The target was an acetyltransferase (GNAT) family protein from Hyphomicrobiales.

Target sequence: MQATIQLVRDPGSHERSAIAASLIEFNASRIGRPTEDKLLVLTVTEPETGNIIGGLWGSTIHDHLHVDLLVVPEALRHGGIGRRLMTLAEQEAIDRGCRGAWLTTHSFQARGFYERLGYEAFGIMDDFPPGHSFIFLRKRFETAGDLAS

Starting minibinder sequence: KIYITIVLGGYRFSFEIDDDDDDDDDDEKLEVAILFLKYAREAIKNGDEPGLRRTVSQYNRLMRQ

The predicted pose of the binder on its target:
């Protein structure tokens, strides 16, 4: 059997889907169940216009919440909206059976905000971009069983 | 005024957040939303569509949405 390795100059969804298909099956066979990837999306809306002006975009996979985007307009950042978005997302993830959450943030963003919510850094990539860090943060959820043990 | 919304089972669960320093009232709305989402999720898990509709109706009436 002979295989060819190629650099695809203009990749699209076809290449990604083909690459992912056997990995999804392999992962399911190793884990013993299908991987369930479910979106978790919160919107912040301005009712007069109907515009979405911020929110939280994430997903639950492997019993963990991944928060991809958290956006609160600058004018609203000191009113606790970000905390409420994270609290609702975390509780929804807990109710889905998640054990924890993780996210990334740049050093010039709100690392302290996440740390006040109980997140801790577990990885840092320096100079990403140059002169700044990219920070990996995680939080373990407490459950009734965990607290009793 | 602004609203936070989550969609569960095809239904919207929204609550108003007032952008002032009175966080206690907004935290009460958050706690109510969390509670009703728990009931809605139980109804979905059990295939209890009438229970889900009752939960959504009660939520909307309580939150005046």
């Amino acid at each position: 059997m002979q295989a060819t390795i190629q650099l695809v100059r203009d990749p699209g969804s076809h290449e990604r889907s083909a690459i992912a298909a056997s990995l999804i099956e392999f992962n399911a066979s190793r884990i013993g169940r299908p991987t369930e990837d479910k979106l978790l999306v919160l919107t912040v809306t301005e009712p007069e216009t109907g515009n979405i002006i911020g929110g939280l975009w994430g997903s639950t996979i492997h019993d963990h919440l991944h928060v991809d985007l958290l956006v609160v307009p600058e004018a609203l950042r000191h009113g606790g909206i970000g905390r409420r978005l994270m609290t609702l997302a975390e509780q929804e993830a807990i109710d889905r059976g998640c054990r924890g959450a993780w996210l990334t943030t740049h050093s010039f963003q709100a690392r302290g905000f996440y740390e006040r919510l109980g997140y801790e850094a577990f990885g840092i990539m320096d100079d990403f971009p140059p002169g700044h860090s990219f920070i990996f943060l995680r939080k373990r959820f407490e459950t009734a069983g965990d607290l009793a043990s | 005024k602004i609203y936070i919304t989550i969609v569960l089972g095809g239904y919207r669960f929204s609550f108003e957040i007032d952008d002032d320093d009175d966080d206690d009232d907004d935290d009460e709305k958050l706690e109510v939303a969390i509670l009703f989402l728990k009931y809605a999720r139980e109804a979905i898990k059990n295939g209890d569509e009438p229970g889900l509709r009752r939960t959504v109706s009660q939520y909307n009436r309580l939150m005046r949405q």

All structures and outcomes below were computational predictions, not laboratory measurements.

## Round 1: L30Y

Binder Leu30, in the first helix, rested against target Arg84, Thr87 and Leu88. Following L30Y, predicted binding was greatly reduced, and the starting design remained the incumbent. The variant could not be reliably placed on the target. Tyrosine's larger, rigid ring probably did not fit the space that leucine filled against the target helix.

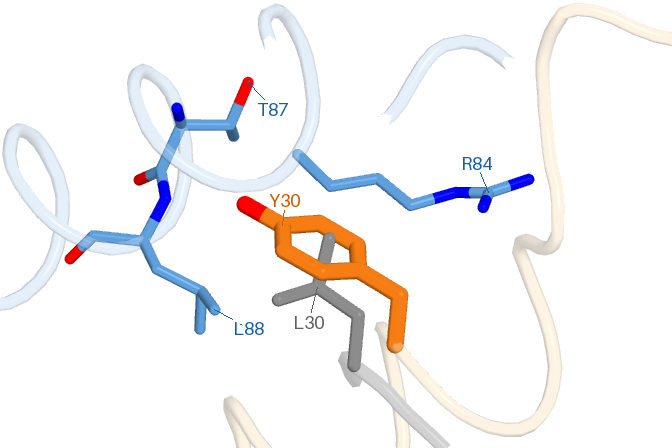
L30Y with target Arg84, Thr87 and Leu88; in close-ups, the old side chain is gray, the new one orange and target residues blue. These views use one predicted model apiece and draw its polar contacts as dashes; the discussion ignores those that don't recur across predictions.

## Round 2: I2V

Ile2, on the binder's first strand, touched target Val44, Leu76 and Ile81. With I2V in place, the binder was predicted to bind better, and the variant became the incumbent. Valine retained only the Val44 contact, so the contacts did not explain the gain. A smaller, still hydrophobic side chain may have let the strand settle more comfortably.

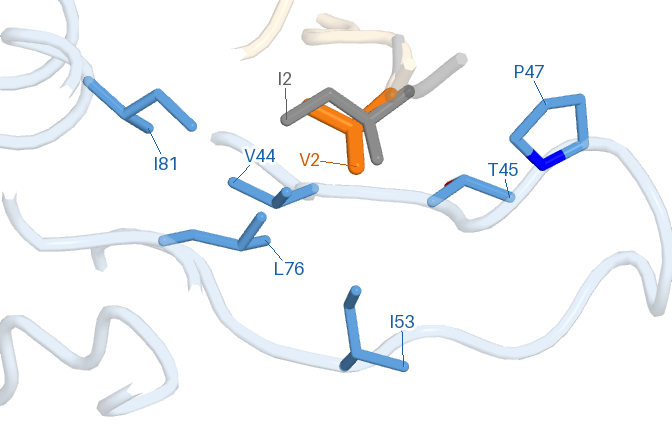
I2V with target Val44, Thr45, Pro47, Ile53, Leu76 and Ile81.

## Round 3: D27Y

Asp27, in the binder's first helix, formed salt bridges with target Arg83 and Arg84. Introducing D27Y sharply lowered the predicted affinity, and the swap was discarded. No dependable binding arrangement emerged. A bulky, neutral ring had replaced a carboxylate that complemented two positive charges, which likely accounted for the loss.

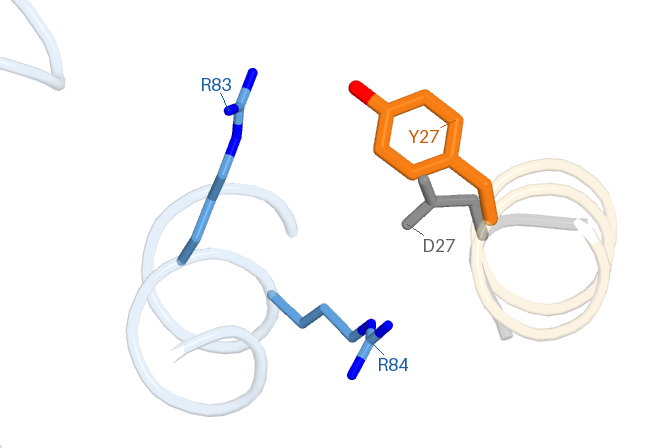
D27Y with target Arg83 and Arg84.

## Round 4: Y3R+T5S

Binder Tyr3 and Thr5 made backbone-to-backbone hydrogen bonds with target Thr45 and Thr43, respectively, pairing a strand from each protein. Tyr3 also touched target Pro47. Were the binder to take on Y3R+T5S, the expected result would be improved binding, so both swaps entered the incumbent.

Arg3 and Ser5 preserved all of these interactions. Binder Val2 gained a contact with target Ile81 and binder Glu16 with target Pro47, while binder Phe15 left target Leu88. Arginine may have suited the acidic target residues flanking Pro47, Glu46 and Glu48, but neither swap could be credited separately.

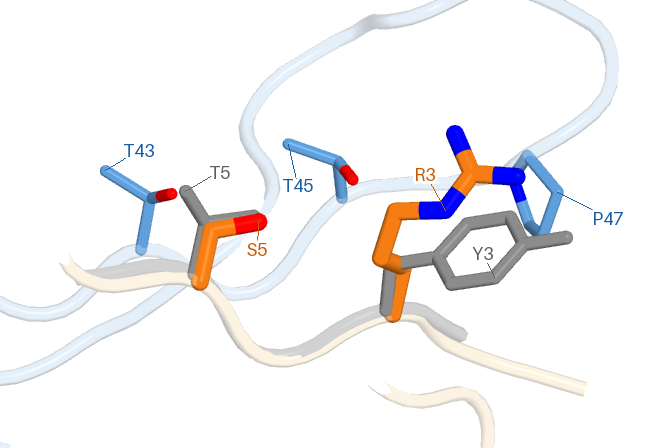
Y3R+T5S with target Thr43, Thr45 and Pro47.

## Round 5: L30Y

L30Y was tried again on the updated incumbent, where binder Leu30 still met target Arg84, Thr87 and Leu88. Following the swap, modelled binding was severely reduced, and leucine stayed. The placement was again uncertain, suggesting that the changes to the first strand had made no room for a ring here.

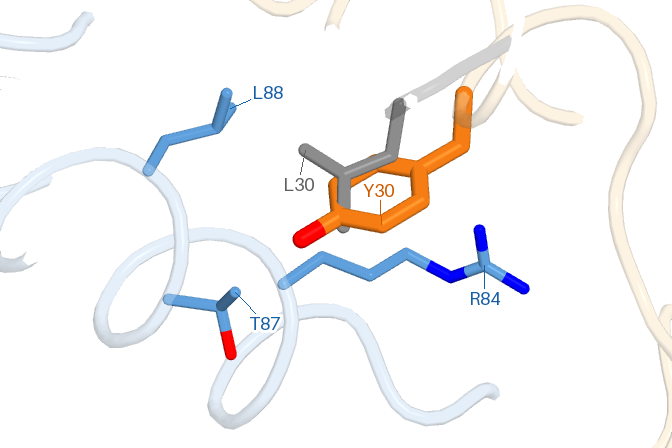
L30Y with target Arg84, Thr87 and Leu88.

## Round 6: R3T

Binder Arg3 paired with the backbone of target Thr45 and lay against target Pro47. With R3T in place, the binder was expected to bind worse, and the incumbent stood. Threonine kept the backbone bond, but neither it nor binder Glu16 touched Pro47. The short side chain apparently could not reach this target loop, despite threonine's general preference for strands.

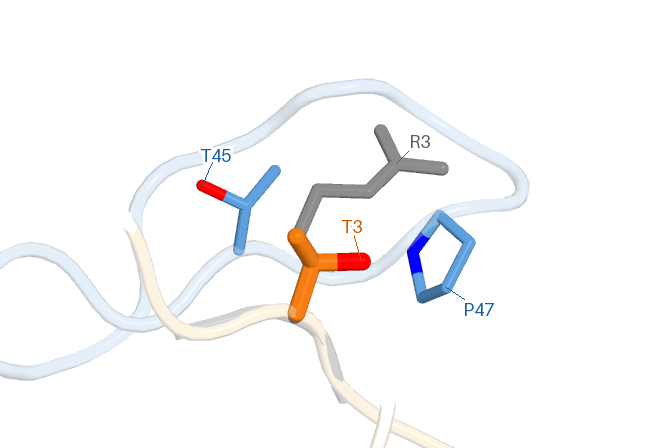
R3T with target Thr45 and Pro47.

## Round 7: V2I+R3T

Binder Val2 touched target Val44 and Ile81, while binder Arg3 engaged target Thr45 and Pro47. Introducing V2I+R3T lowered the computed affinity, and neither swap was kept. Ile2 made the same contacts as valine, and Thr3 held the backbone bond. However, target Pro47 lost both binder position 3 and Glu16, and binder Ile17 left target Ile81. Restoring isoleucine thus failed to offset the loss already seen with R3T alone.

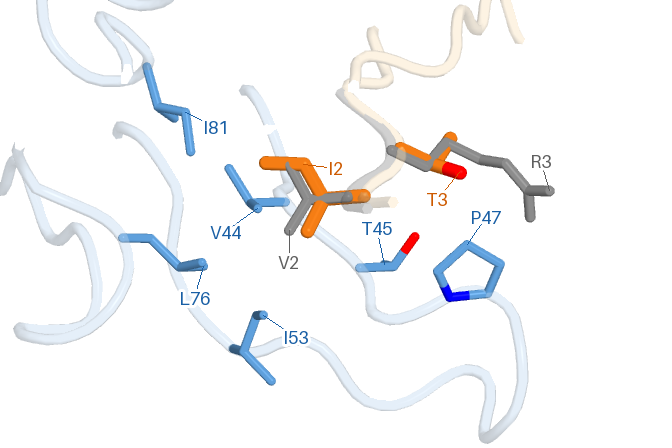
V2I+R3T with target Val44, Thr45, Pro47, Ile53, Leu76 and Ile81.

## Round 8: R3Q+I17M

Binder Arg3 contacted target Thr45 and Pro47, and Ile17, on the binder's second strand, contacted target Ile81 and Arg84. For R3Q+I17M, the predicted result was weaker binding, leaving the incumbent unchanged. Met17 kept isoleucine's partners, and Gln3 added hydrogen bonds to target Thr45, but Gln3 and binder Glu16 both missed target Pro47. The extra bonds perhaps could not compensate, although methionine's flexibility might also have carried a cost.

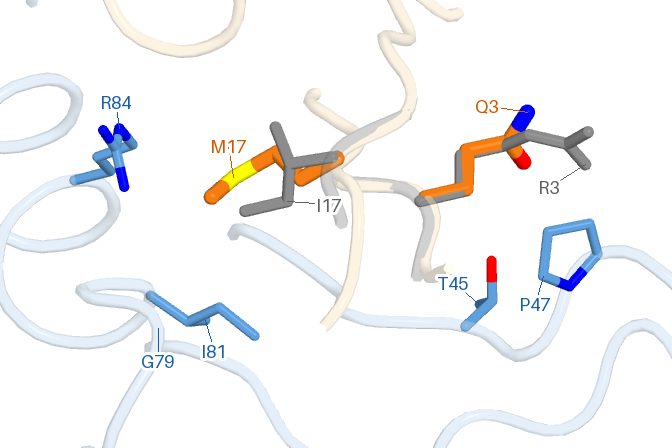
R3Q+I17M with target Thr45, Pro47, Gly79, Ile81 and Arg84.

## Round 9: R41H

Arg41, in the binder's first helix, formed a salt bridge with target Glu92 and touched target Asp95, while lying near the likewise positive target Arg96. Following R41H, predicted binding was enhanced, and this variant became the incumbent.

His41 hydrogen-bonded to Glu92 and nestled against both acidic residues, while binder Val2 lost touch with target Ile81. Shorter and mostly neutral, histidine probably relieved the repulsion from Arg96 while preserving a polar link.

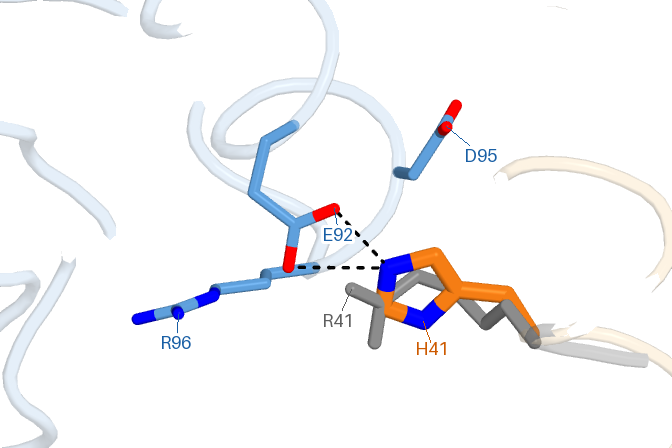
R41H with target Glu92, Asp95 and Arg96.

## Round 10: V2T+R3D

Binder Val2 touched target Val44, and binder Arg3 met target Thr45 and Pro47. With V2T+R3D in place, the binder was predicted to bind far worse, and the pair was rejected. No credible complex was obtained. Threonine brought a hydroxyl to a hydrophobic site, and aspartate brought negative charge toward target Glu46 and Glu48. Either could have disrupted the strand pairing.

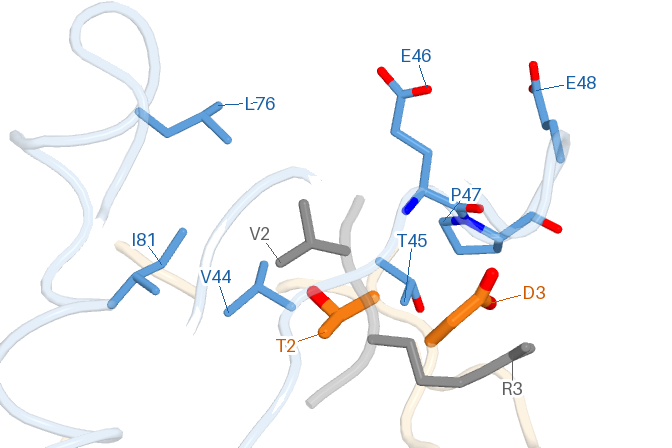
V2T+R3D, laid onto the earlier design's pose, with target Val44, Thr45, Glu46, Pro47, Glu48, Leu76 and Ile81.

## Round 11: V7T+D26A

Val7, on the binder's first strand, had no persistent target contact, and Asp26, in its first helix, only grazed target Arg84. Introducing V7T+D26A raised the predicted affinity, and both swaps passed into the incumbent.

Thr7 also lacked a steady partner, whereas Ala26 settled against target Arg84. Binder Asp23 gained a salt bridge to that arginine, and binder Lys1 reached target Pro47. Meanwhile, binder Asp22 lost its bridges to target Arg83 and Arg84, and binder Asp19 left target Leu76. Alanine may have steadied this aspartate-rich stretch of helix, although its effect was not isolated.

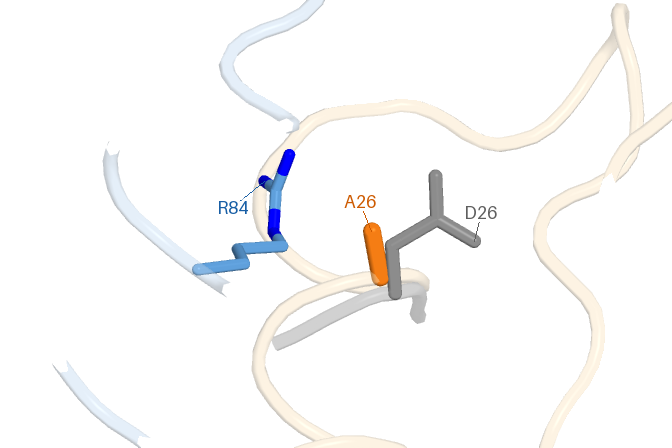
D26A with target Arg84.

## Round 12: I34V+H41N

In the binder's first helix, Ile34 touched target Gln91, while His41 hydrogen-bonded to target Glu92 and leaned on both it and Asp95. Were the binder to adopt I34V+H41N, weaker binding would be expected, so the incumbent was retained.

Val34 still reached Gln91. Asn41 kept the hydrogen bond and the Asp95 contact but no longer fitted closely against Glu92. Binder Leu8 and Leu37 gained contacts with target Glu92 and Leu88, respectively, while binder Lys38 lost its salt bridge to target Asp95. The two smaller side chains may together have shifted the helix unfavorably.

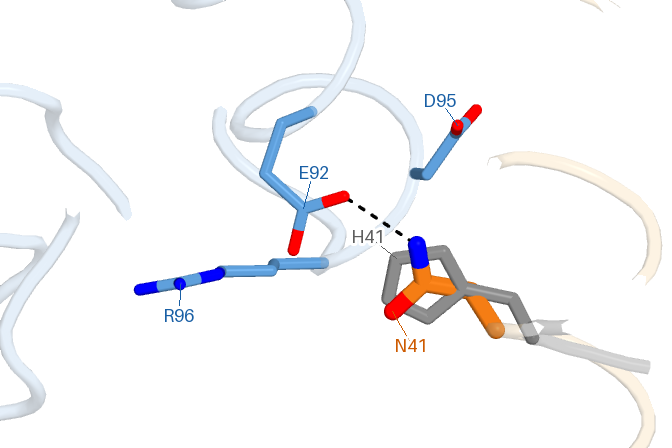
H41N with target Glu92, Asp95 and Arg96.

## Round 13: L30A

Binder Leu30 lay among target Arg84, Thr87 and Leu88. Following L30A, computed binding was greatly reduced, and the swap was dropped. Alanine only brushed target Leu88. Binder Phe15 and Ile34 picked up contacts with that residue, but binder Ile4 lost target Leu85. Together with the tyrosine results, this suggested a site that leucine filled well, alanine underfilled and a ring overfilled.

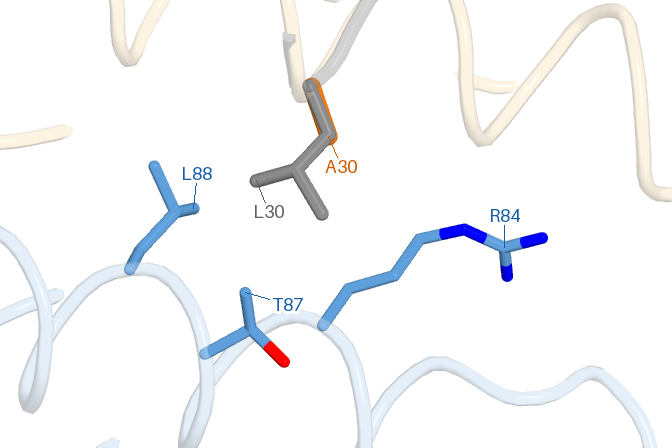
L30A with target Arg84, Thr87 and Leu88.

## Round 14: I6L

Ile6, on the binder's first strand, contacted target Leu42 and Glu92. With I6L in place, the binder was predicted to bind about as well as before, and the incumbent kept isoleucine. Leucine reached the same two residues, suggesting that hydrophobic volume mattered more here than the position of the branch.

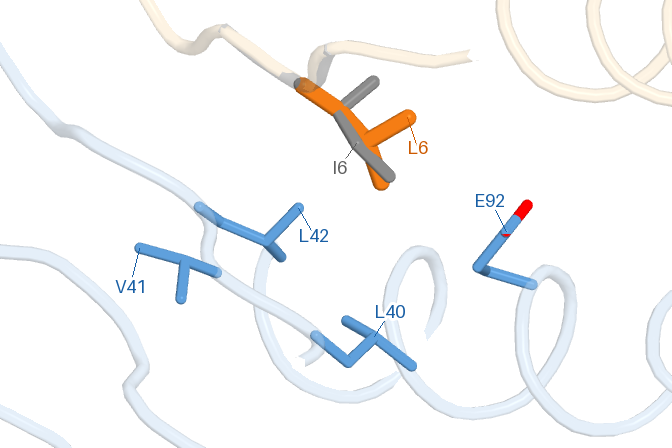
I6L with target Leu40, Val41, Leu42 and Glu92.

## Round 15: I4T+H41Y

Ile4, on the binder's first strand, touched target Leu85, and binder His41 engaged target Glu92 and Asp95. Introducing I4T+H41Y markedly lowered the modelled affinity, and neither swap was carried forward. The binder's position on the target became uncertain. Threonine may have weakened a hydrophobic contact, or tyrosine may have crowded the acidic patch; the pairing left the cause unresolved.

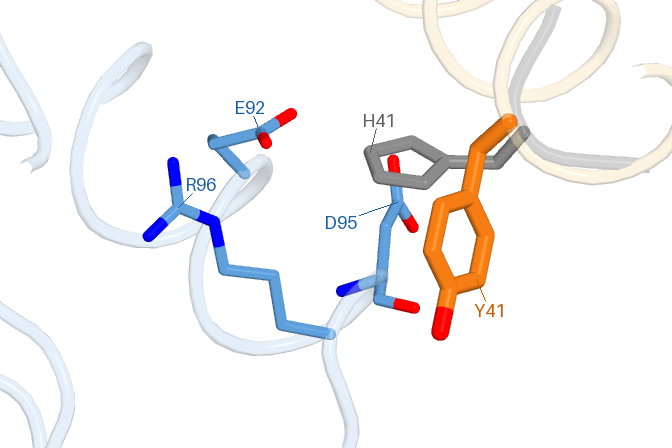
H41Y, laid onto the earlier design's pose, with target Glu92, Asp95 and Arg96.

## Round 16: R3E

Binder Arg3 bonded to the backbone of target Thr45 and rested against target Pro47. For R3E, the predicted result was a large loss of binding, so arginine remained. No reliable placement was found. Charge reversal alone was sufficient here, consistent with repulsion from target Glu46 and Glu48 and with the earlier aspartate-containing variant.

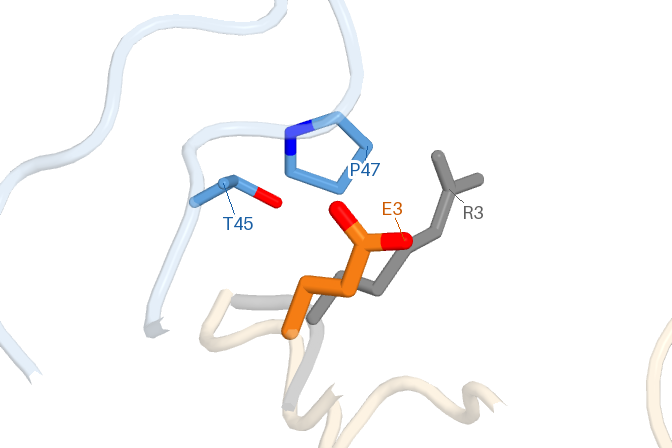
R3E, laid onto the earlier design's pose, with target Thr45 and Pro47.

## Round 17: V2N+I4E

Binder Val2 and Ile4 made hydrophobic contacts with target Val44 and Leu85, respectively. Following V2N+I4E, predicted binding was drastically reduced, and the incumbent stood. The variant had no well-defined binding mode. Burying an amide and a carboxylate against this nonpolar surface would probably have been costly, though their separate effects were unknown.

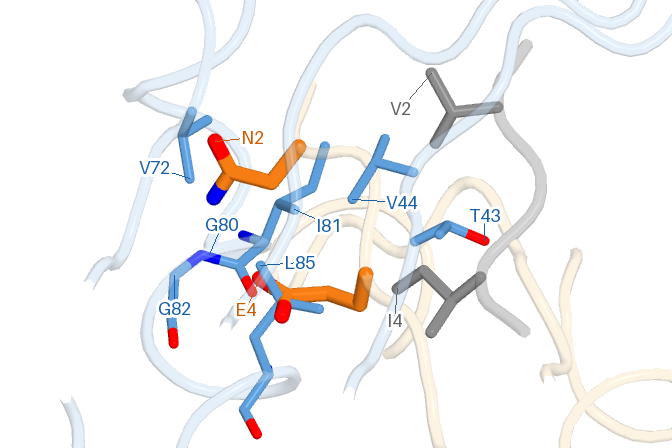
V2N+I4E, laid onto the earlier design's pose, with target Thr43, Val44, Val72, Gly80, Ile81, Gly82 and Leu85.

## Round 18: R3F+D23Y

Binder Arg3 contacted target Thr45 and Pro47, while Asp23, in the binder's first helix, held target Arg84 through a salt bridge and a backbone hydrogen bond. With R3F+D23Y in place, the binder was expected to bind much worse, and both swaps were discarded. The complex could not be modelled with confidence. Because the starting design had accommodated an aromatic residue at position 3, losing the Asp23 charge was a plausible cause, but neither swap was tested alone.

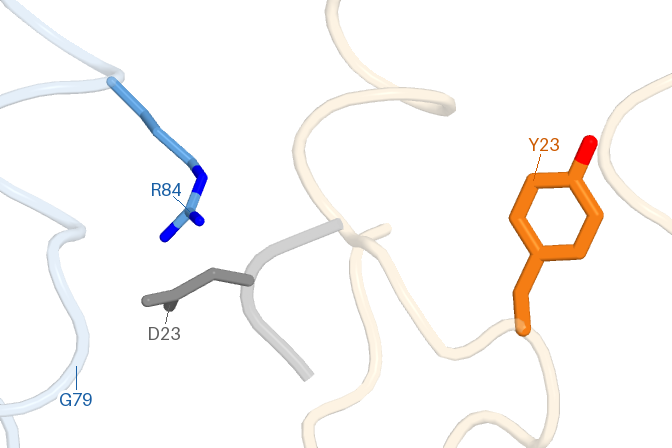
D23Y, laid onto the earlier design's pose, with target Gly79 and Arg84.

## Round 19: K38R

Lys38, in the binder's first helix, formed a salt bridge with target Asp95. Introducing K38R left the predicted affinity essentially unchanged, and lysine was retained. Arginine made the same bridge, suggesting that either long, positive side chain served.

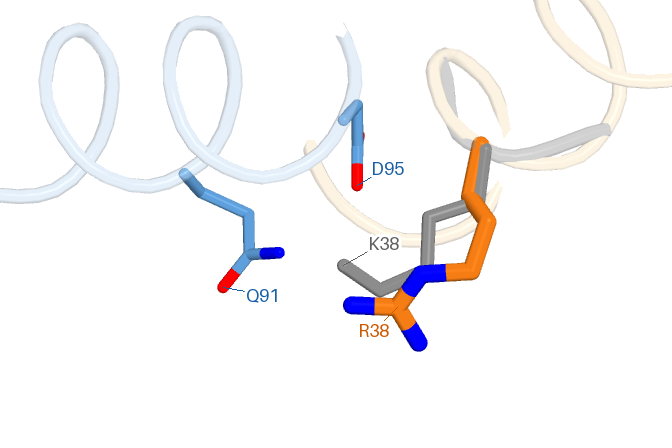
K38R with target Gln91 and Asp95.

## The resulting design and the target's preferences

The best design was the incumbent from round 11, carrying I2V+Y3R+T5S+V7T+D26A+R41H. It had a confidently modelled interface and was predicted to bind far better than the starting design.

Best design sequence: KVRISITLGGYRFSFEIDDDDDDDDADEKLEVAILFLKYAHEAIKNGDEPGLRRTVSQYNRLMRQ

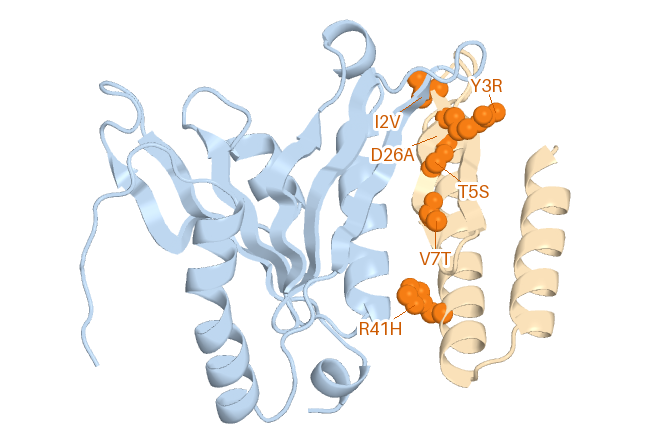
The whole final complex, with the target in pale blue, the binder in pale orange and side chains that differ from the start as orange spheres.

The predictions favored a binder strand paired with the backbone of target Thr43 and Thr45. Its hydrophobic face placed Val2 against target Val44, Ile4 against target Leu85, and isoleucine or leucine at position 6 against target Leu42. Variants with polar residues at binder positions 2 or 4 fared very poorly, although each carried a second swap. At binder position 3, arginine reached target Pro47 and was preferred, while threonine fell short and acidic residues were strongly disfavored.

Along the binder helix, the predictions favored leucine at position 30, with Ile34 against target Gln91. Charges were best matched locally: binder Asp23 and Asp27 toward the target's Arg83–Arg84 patch, with a small Ala26 alongside, and lysine or arginine at position 38 toward target Asp95. At binder position 41, histidine suited the mixed charges of target Glu92, Asp95 and Arg96 better than arginine did. The clearest changes to avoid, by these predictions, were tyrosine or alanine at binder position 30, tyrosine in place of Asp27, and a negative charge at position 3.